User: What surface does this 71-residue minibinder cover on its target, a PemK-like, MazF-like toxin from a Micrococcales type II toxin-antitoxin system?

Target sequence: MTKMLRGEVWRATVSEAGPKLWVVVSHNARNRGFDSVLAVRVTTTNKNAQLPTAFEVPPNECIHGWIMCDTLTEIWEDDLVEQSAVGAVSSAVMKPLESHLLAALGY

Starting binder sequence: SFEERLDRLEEMAKKAKDIEELRTVALEYQAVLHRWAMKSPNDSEAQKKIREFKQEFFELFPERFEELEAQ

Predicted structure:
């Protein structure tokens, strides 16, 4: 059984747009107790870089691009394209990502 | 079903005791809605229901946040 953990980057297909990269943002206590995780999408298209919900990935991470915090989505094992994570992002990504998720809610 | 999940999340929002709990419920509500929309791009009945649940989100959650912040 594939377990997705907070901070990991997974390749998954949720819609007809095809496989995308997703950063797991849900806490591991929930990840262990549920069959799904909550994740946000990574894009390499910089036209959304100025949105308050977009977060540029800093250098020296396993991925590069922009994390779109307004794309929060439930991801299930059946959505996965591969059965292993691409990698994991550091706390330098995860800390500000929490603030950007709140901005995506519009509060 | 998506509807059952969203109905349960609405009940959890009504019962939430603090802001952190309510934020968690709000995030999950949005995540379920986004998944439903992506899984149902050409289902007009589902899209209509998704719009209704989005409306309910903006009627329920801001009021609950305001109530908990006033405590």
């Amino acid at each position: 059984m594939t377990k997705m953990l907070r901070g990991e980057v997974w390749r998954a297909t949720v819609s007809e747009a095809g496989p995308k990269l997703w950063v797991v943002v849900s806490h591991n206590a929930r990840n262990r107790g549920f069959d799904s995780v909550l994740a946000v999408r990574v894009t390499t298209t910089n036209k959304n870089a100025q949105l308050p919900t977009a977060f540029e990935v800093p250098p020296n991470e396993c991925i590069h691009g922009w994390i779109m915090c307004d794309t929060l989505t439930e991801i299930w094992e059946d959505d996965l394209v591969e059965q292993s994570a691409v990698g994991a992002v550091s706390s330098a990504v995860m800390k500000p990502l929490e603030s950007h998720l709140l901005a995506a809610l519009g509060y | 079903s998506f509807e059952e999940r969203l109905d349960r999340l609405e009940e959890m929002a009504k019962k939430a005791k603090d802001i952190e709990e309510l934020r968690t419920v709000a995030l999950e509500y949005q995540a379920v809605l986004h998944r439903w929309a992506m899984k149902s791009p050409n289902d007009s009945e589902a899209q209509k229901k998704i719009r209704e649940f989005k409306q309910e989100f903006f009627e329920l959650f801001p009021e609950r946040f305001e109530e908990l912040e006033a405590q």

Advisor: Mostly through its second helix, it covers the target's strand from Thr73 to Trp76, a hydrophobic area formed by Leu38, Leu72, Leu102, Leu105 and Tyr107, and a loop bearing Val14 and Ser15. The target's Arg30, Glu74 and Asp79 add charges. All structures here are models, and every binding outcome is predicted from them, not measured. Each step is compared with the incumbent, the best design so far.

User: What does R23T/R35F do?

Advisor: It is predicted to be very harmful, and the starting design stays. Binder Arg23 lies against target Leu102, while Arg35 hydrogen-bonds to the target's Glu74 backbone, rests on Trp76 and forms a salt bridge with Asp79. Phenylalanine cannot form that bridge, but the variant has no reliable modelled placement, so the cause is uncertain.

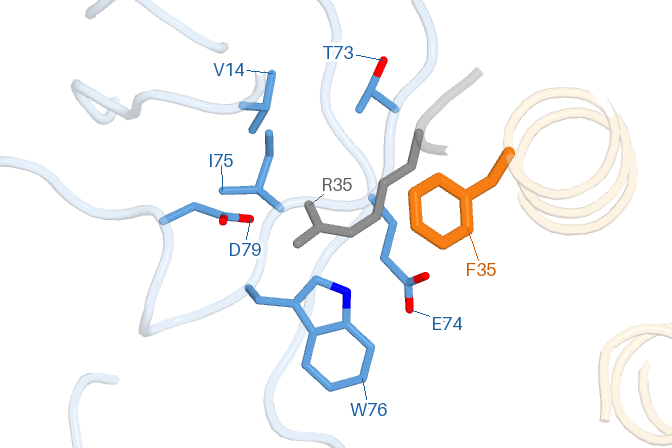
R35F near target Glu74, Trp76 and Asp79, with the old side chain gray, the new one orange and target residues blue. Here and below, any dashes link polar atoms that lie close in one sampled model; the text goes by what most predictions agree on, which may be fewer bonds.

User: And M38F/P62D?

Advisor: The pair is predicted to be neutral and is not kept. Like methionine, binder Phe38 touches target Val14, Ser15 and Thr73, though it misses Trp22. In the third helix, Asp62 retains proline's contact with target Tyr107 and adds a hydrogen bond. Gains and losses may cancel.

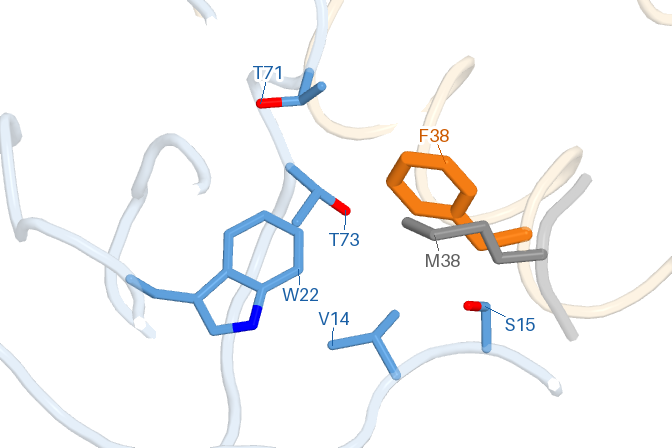
M38F beside target Val14, Ser15, Trp22 and Thr73.

User: What about Q30H/F57I/F58K?

Advisor: Predicted affinity rises sharply, making this the incumbent. Binder His30 keeps glutamine's contact with target Leu105 and also lies against Tyr107, hydrogen-bonding to it. Ile57 only grazes the target, position 58 has no lasting contact either way, and binder Phe61 now meets Tyr107 too. A polar ring plausibly suits that tyrosine, but the three changes share the credit.

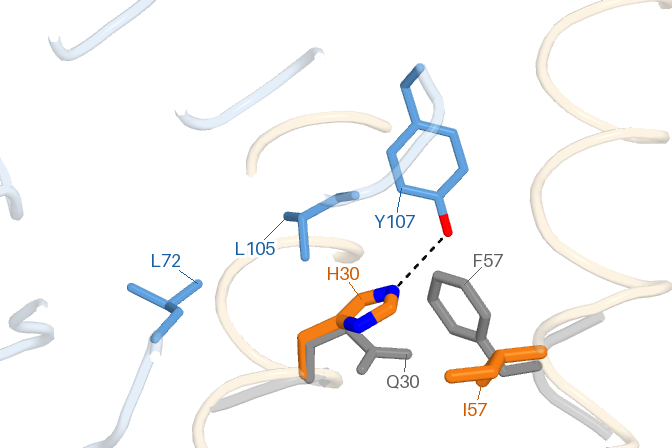
Q30H and F57I near target Leu72, Leu105 and Tyr107.

User: How does L27I/M38R/P41H fare?

Advisor: Computed binding goes down steeply, so the incumbent stands. Binder Leu27 sits against target Leu72 and Leu101, Met38 against Val14 and Trp22, and Pro41 in a peripheral loop. Branching near the backbone at 27 or a charge at 38 could disturb these largely nonpolar contacts, though the new complex is too uncertain to tell.

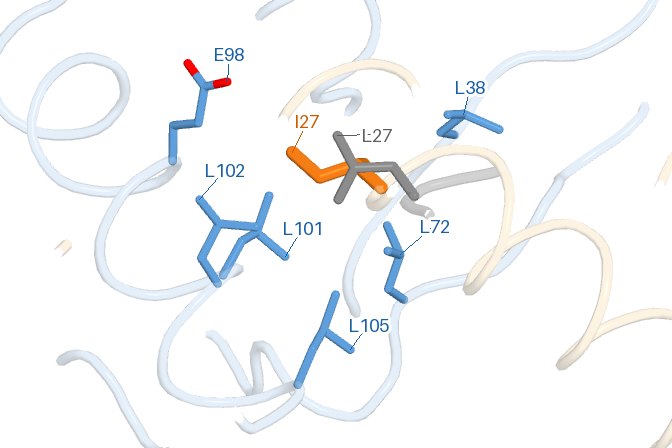
L27I among target Leu72, Leu101, Leu102 and Leu105.

User: What happens with T24Q/H34N?

Advisor: This is predicted to be helpful, and both changes carry forward. Binder Gln24 reaches target Glu98 with a hydrogen bond, where the shorter threonine has no stable partner. Asn34 gives up histidine's contacts with target Thr71 but preserves the hydrogen bond to the Leu72 backbone. Either the added reach or the more compact donor could be responsible.

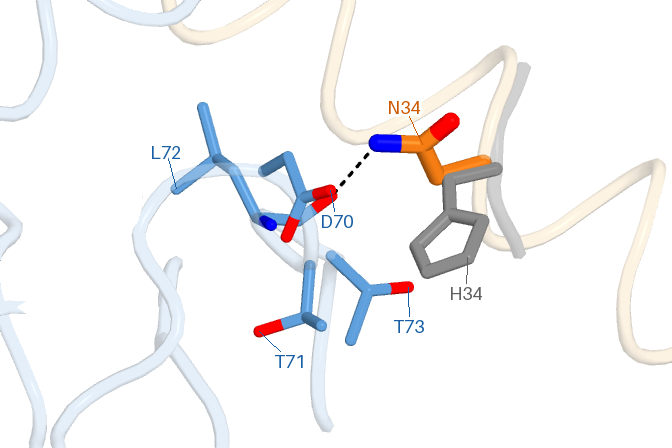
H34N beside target Thr71 and Leu72.

User: And N34Y/R35T?

Advisor: The pair is predicted to be strongly deleterious and is dropped. Binder Tyr34 leans on target Thr71 and Thr73 but loses the bond to the Leu72 backbone. Thr35 still bonds to the target's Glu74 backbone, yet reaches neither Trp76 nor Asp79. The tyrosine's bulk apparently cannot make up for these losses.

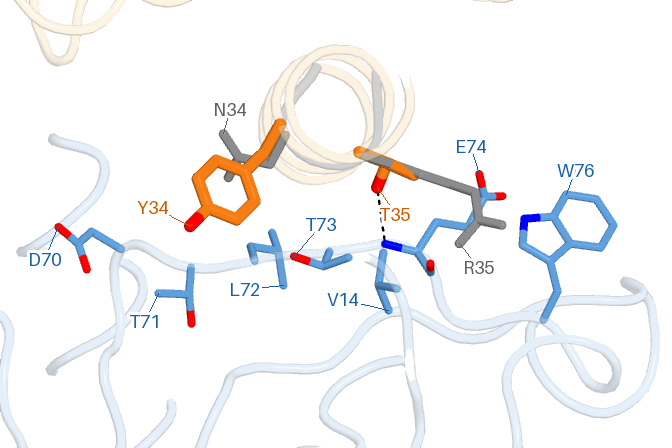
R35T and N34Y along target Thr71, Leu72, Thr73, Glu74 and Trp76.

User: What does E28R/F65W do?

Advisor: Predicted affinity falls a long way, and the incumbent remains. Binder Glu28 forms a salt bridge with target Arg30, so arginine would put like charges together. Tryptophan enlarges the binder ring that meets target Tyr107. Without a dependable model of the variant, repulsion and crowding are only possibilities.

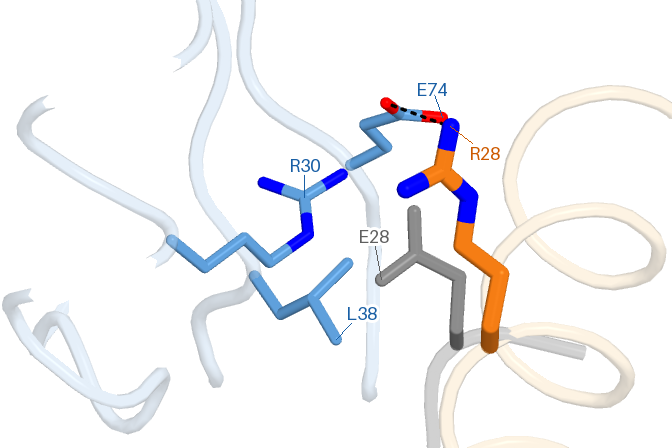
E28R near target Arg30, Leu38 and Glu74.

User: How about R35E/F61Y?

Advisor: Computed binding drops greatly, and the pair is set aside. Binder Glu35 loses arginine's contacts and puts a negative charge near target Glu74. Tyr61 touches target Tyr107 just as phenylalanine does, so the charge reversal is the likelier cause.

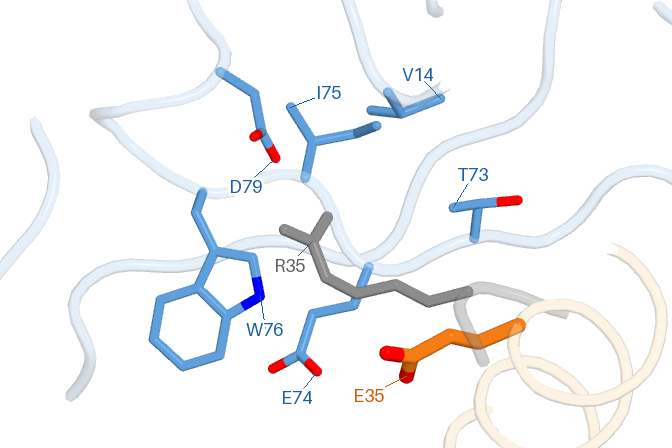
R35E near target Glu74, Trp76 and Asp79.

User: And E20D/A31D/F65S?

Advisor: The set is predicted to be highly harmful and is not adopted. Binder Ala31 nestles against target Leu38, Leu72 and Thr73, where aspartate would probably bury a charge. Serine removes the binder ring beside target Tyr107, and Asp20 shortens an acid near target Glu98. The variant cannot be placed with confidence, so this reasoning rests on the incumbent's structure.

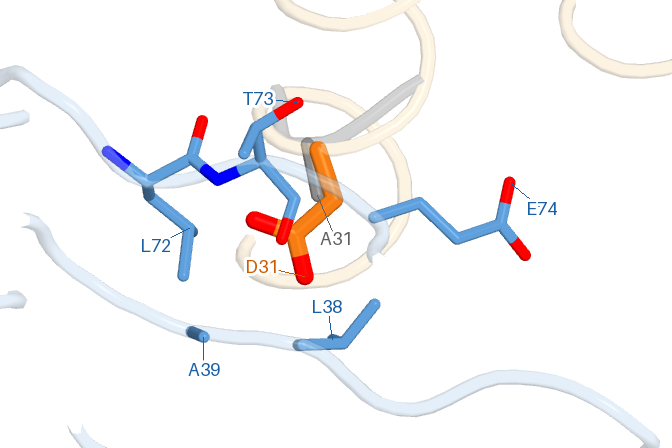
A31D, with the variant laid onto the earlier design's pose, near target Leu38, Leu72 and Thr73.

User: What comes of E28Y/N42Y?

Advisor: Predicted affinity falls, leaving the incumbent in place. Binder Tyr28 touches target Arg30 and Leu38 but cannot form glutamate's salt bridge. In the loop, Tyr42 turns a faint contact with target Glu16 into a hydrogen bond. That peripheral gain seems not to repay the lost charge pair.

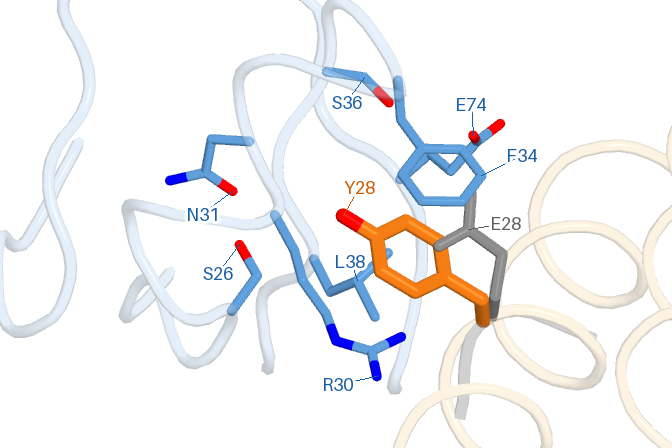
E28Y beside target Arg30, Leu38 and Glu74.

User: What about R23M/N34D/F65R?

Advisor: These are predicted to be very deleterious together, and none is kept. Binder residue 23 trades target Leu102 for Tyr107, and Arg65 bonds to the Tyr107 backbone in place of the ring contact. Asp34, whose side chain cannot donate a hydrogen bond, loses the one to the target's Leu72 backbone. Binder Gln24 also lets go of target Glu98, so several losses may contribute.

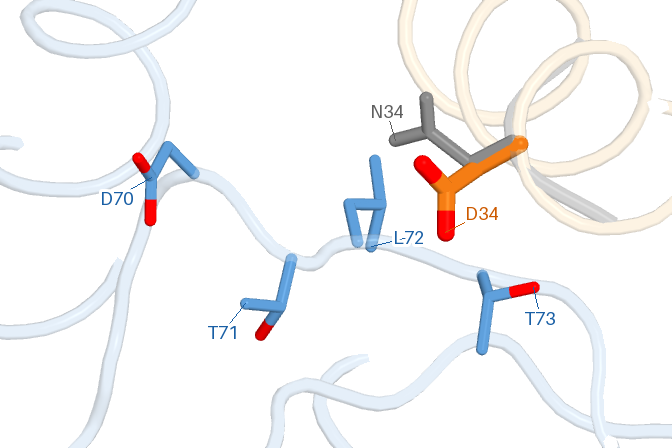
N34D beside target Leu72 and Thr73.

User: And R35T/N42T?

Advisor: Computed binding goes down, and the incumbent holds. Binder Thr35 again keeps hold of target Glu74 without reaching Trp76 or Asp79, while Thr42 loses a marginal contact with target Glu16. The decline is milder than with N34Y/R35T, suggesting that Tyr34 carries a cost of its own.

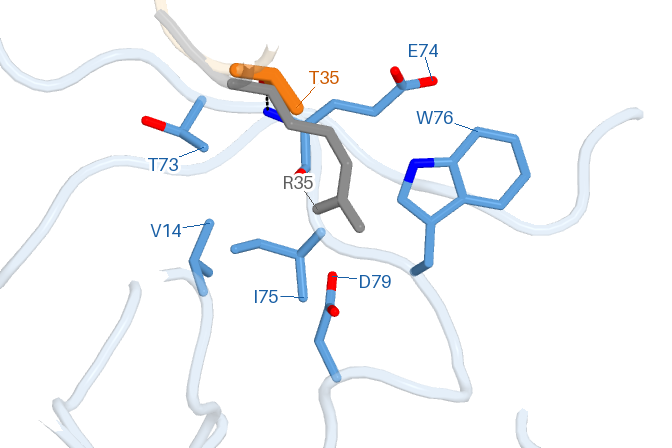
R35T near target Glu74, Trp76 and Asp79.

User: How does E28R/R35K fare?

Advisor: It is predicted to be severely harmful and is discarded. Binder Lys35 preserves the bond to the target's Glu74 backbone and the Asp79 salt bridge, but not the Trp76 contact. Arg28 finds target Phe34 and Ser36 while losing the bridge to Arg30. A positive charge at 35 is evidently not enough in this combination.

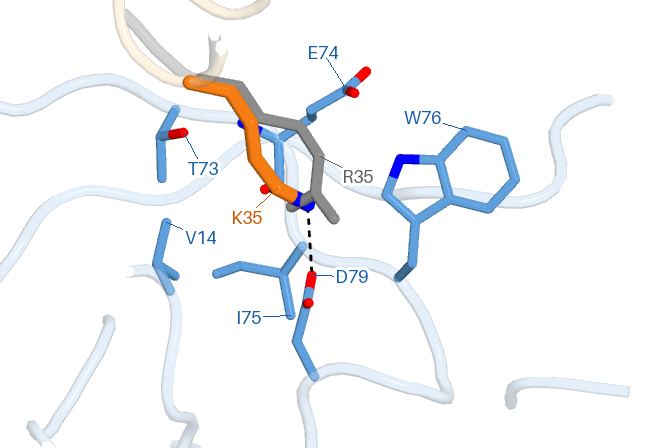
R35K near target Val14, Glu74, Trp76 and Asp79.

User: What does E28Q/R35E do?

Advisor: Predicted affinity plunges, so neither change stays. Neutralizing binder residue 28 and reversing the charge at 35 would remove the salt bridges to target Arg30 and Asp79. That is an inference from chemistry, since the modelled arrangement is unreliable.

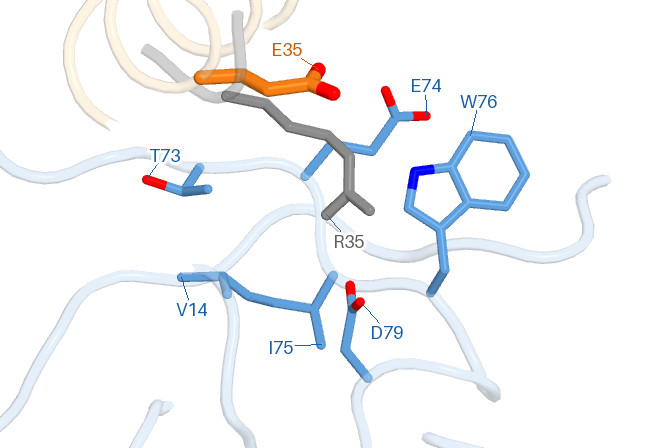
R35E with target Thr73, Glu74, Trp76 and Asp79.

User: And E28D/R35V?

Advisor: Computed binding goes far down, and the incumbent is unchanged. Binder Asp28 still pairs with target Arg30 but no longer touches Leu38. Val35 contacts target Thr73 and Glu74 while falling short of Trp76 and Asp79. Binder Lys39 picks up a bridge to Asp79, apparently without compensating, so side-chain length may matter alongside charge.

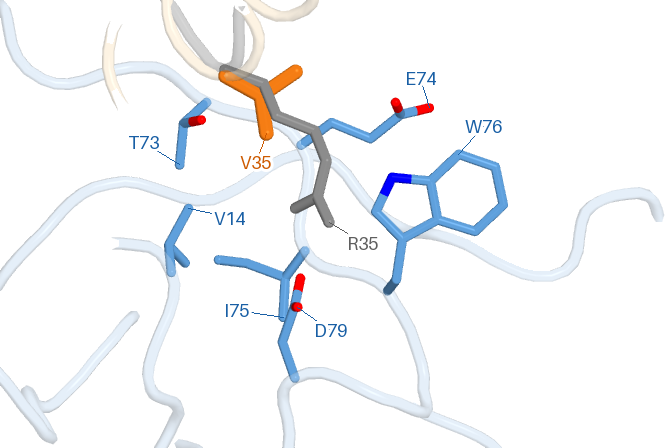
R35V near target Thr73, Glu74, Trp76 and Asp79.

User: What about M38L/F61Y?

Advisor: The pair is predicted to be beneficial and becomes the incumbent. Binder Leu38 keeps target Val14 and Ser15 but leaves Trp22 and Thr73. Tyr61 stays against target Tyr107 as binder Pro62 and Phe65 lose touch with it, and Ala31 gains contact with target Glu74. The helix may seat better with leucine, but the contacts do not clearly explain the gain or assign it to either change.

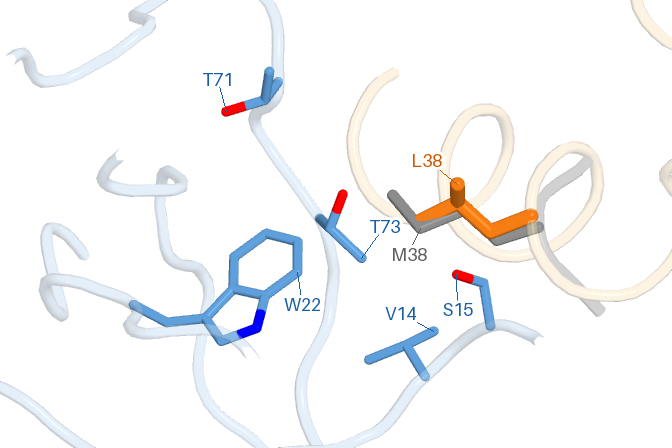
M38L beside target Val14, Ser15, Trp22 and Thr73.

User: How about E20D/E59K?

Advisor: This is predicted to be harmless, with no gain, and is not carried forward. Binder Glu20 only brushes target His27, and aspartate loses even that. Residue 59 has no persistent target partner with either charge, which probably explains the indifference.

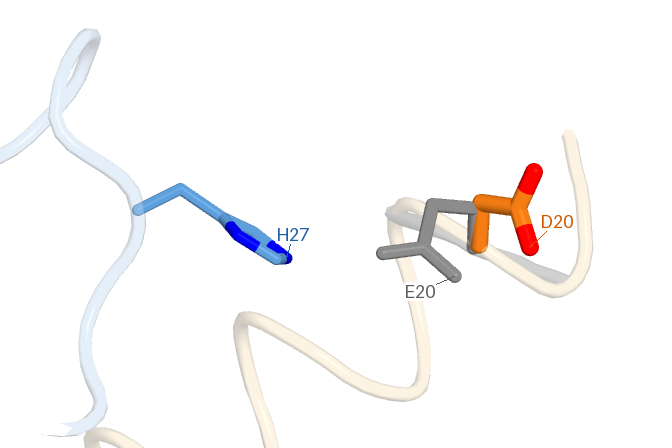
E20D near target His27.

User: What happens with A31I/P41Q?

Advisor: Predicted affinity falls heavily, and the incumbent stays. Binder Ala31 fits against target Leu38, Leu72, Thr73 and Glu74, close enough for a backbone-to-backbone hydrogen bond with Glu74, whereas Pro41 has no regular contact. Isoleucine probably needs more room than is available, although no trustworthy arrangement emerges to confirm it.

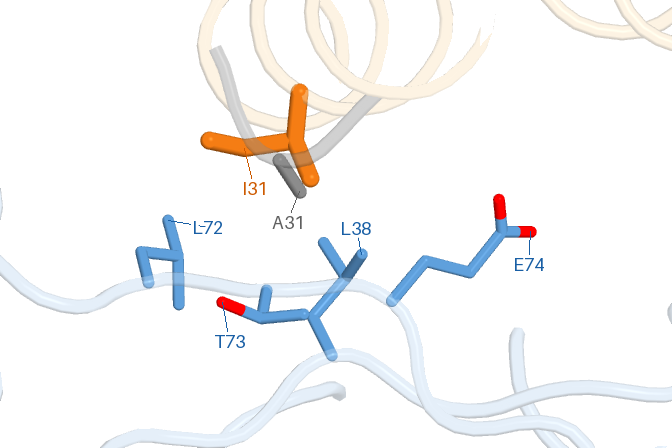
A31I among target Leu38, Leu72, Thr73 and Glu74.

User: And E20Q/P41I?

Advisor: The pair is predicted to be deleterious and is left out. Binder Gln20 loses the faint touch on target His27, and Ile41 merely skims target Ser15. Elsewhere, binder Ala26 gains target Tyr107 while Leu27 loses Leu102. These shifts explain little, though replacing proline might alter the loop's shape.

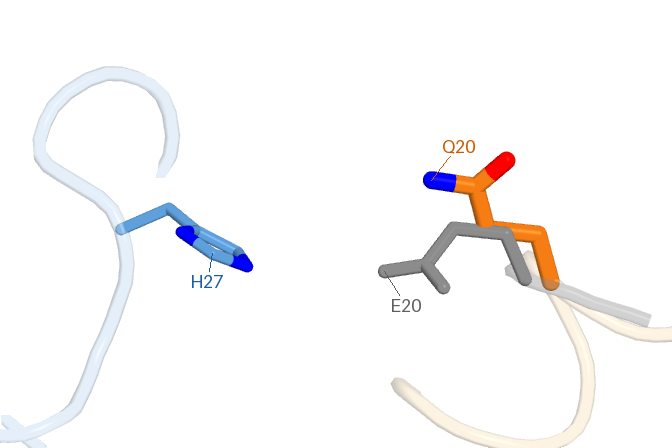
E20Q near target His27.

User: Which design is best overall, and what does this target want from a binder?

Advisor: The best combines T24Q/Q30H/H34N/M38L/F57I/F58K/F61Y. It has a confidently modelled interface and is predicted to bind far better than the start.

Final binder sequence: SFEERLDRLEEMAKKAKDIEELRQVALEYHAVLNRWALKSPNDSEAQKKIREFKQEIKELYPERFEELEAQ

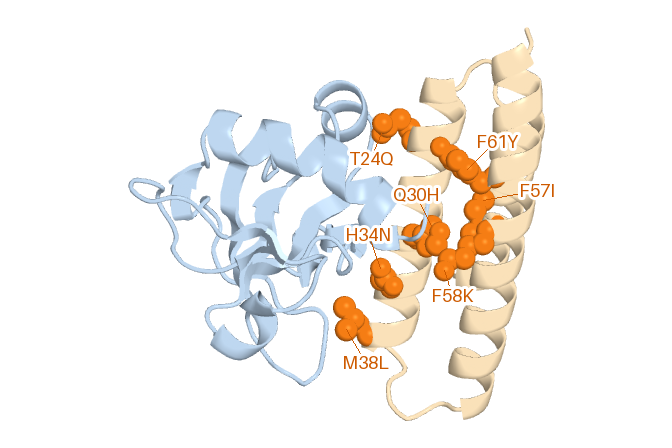
The whole final complex, with the target pale blue, the binder pale orange and side chains that differ from the start as orange spheres.

The predictions favor a second helix with glutamate at 28 to pair with target Arg30, and arginine at 35 to span the target's Glu74 backbone, Trp76 and Asp79. Between them, they favor a small alanine at 31 and a compact hydrogen-bond donor, asparagine, at 34 for the target's Leu72 backbone.

On the flanks, they favor binder Leu27 against target Leu72 and Leu102, with Arg23 also on Leu102, and a nonpolar residue such as leucine at 38 by target Val14. The binder's His30 and Tyr61 rings suit target Tyr107. Gln24 is retained, but its bond to target Glu98 is absent from the final model.

The predictions disfavor shortening or reversing the charged residues at 28 and 35, adding bulk or charge at 31, and placing tyrosine or aspartate at 34. Because every step combines changes, these preferences are inferred, with the most consistent support for keeping Glu28 and Arg35.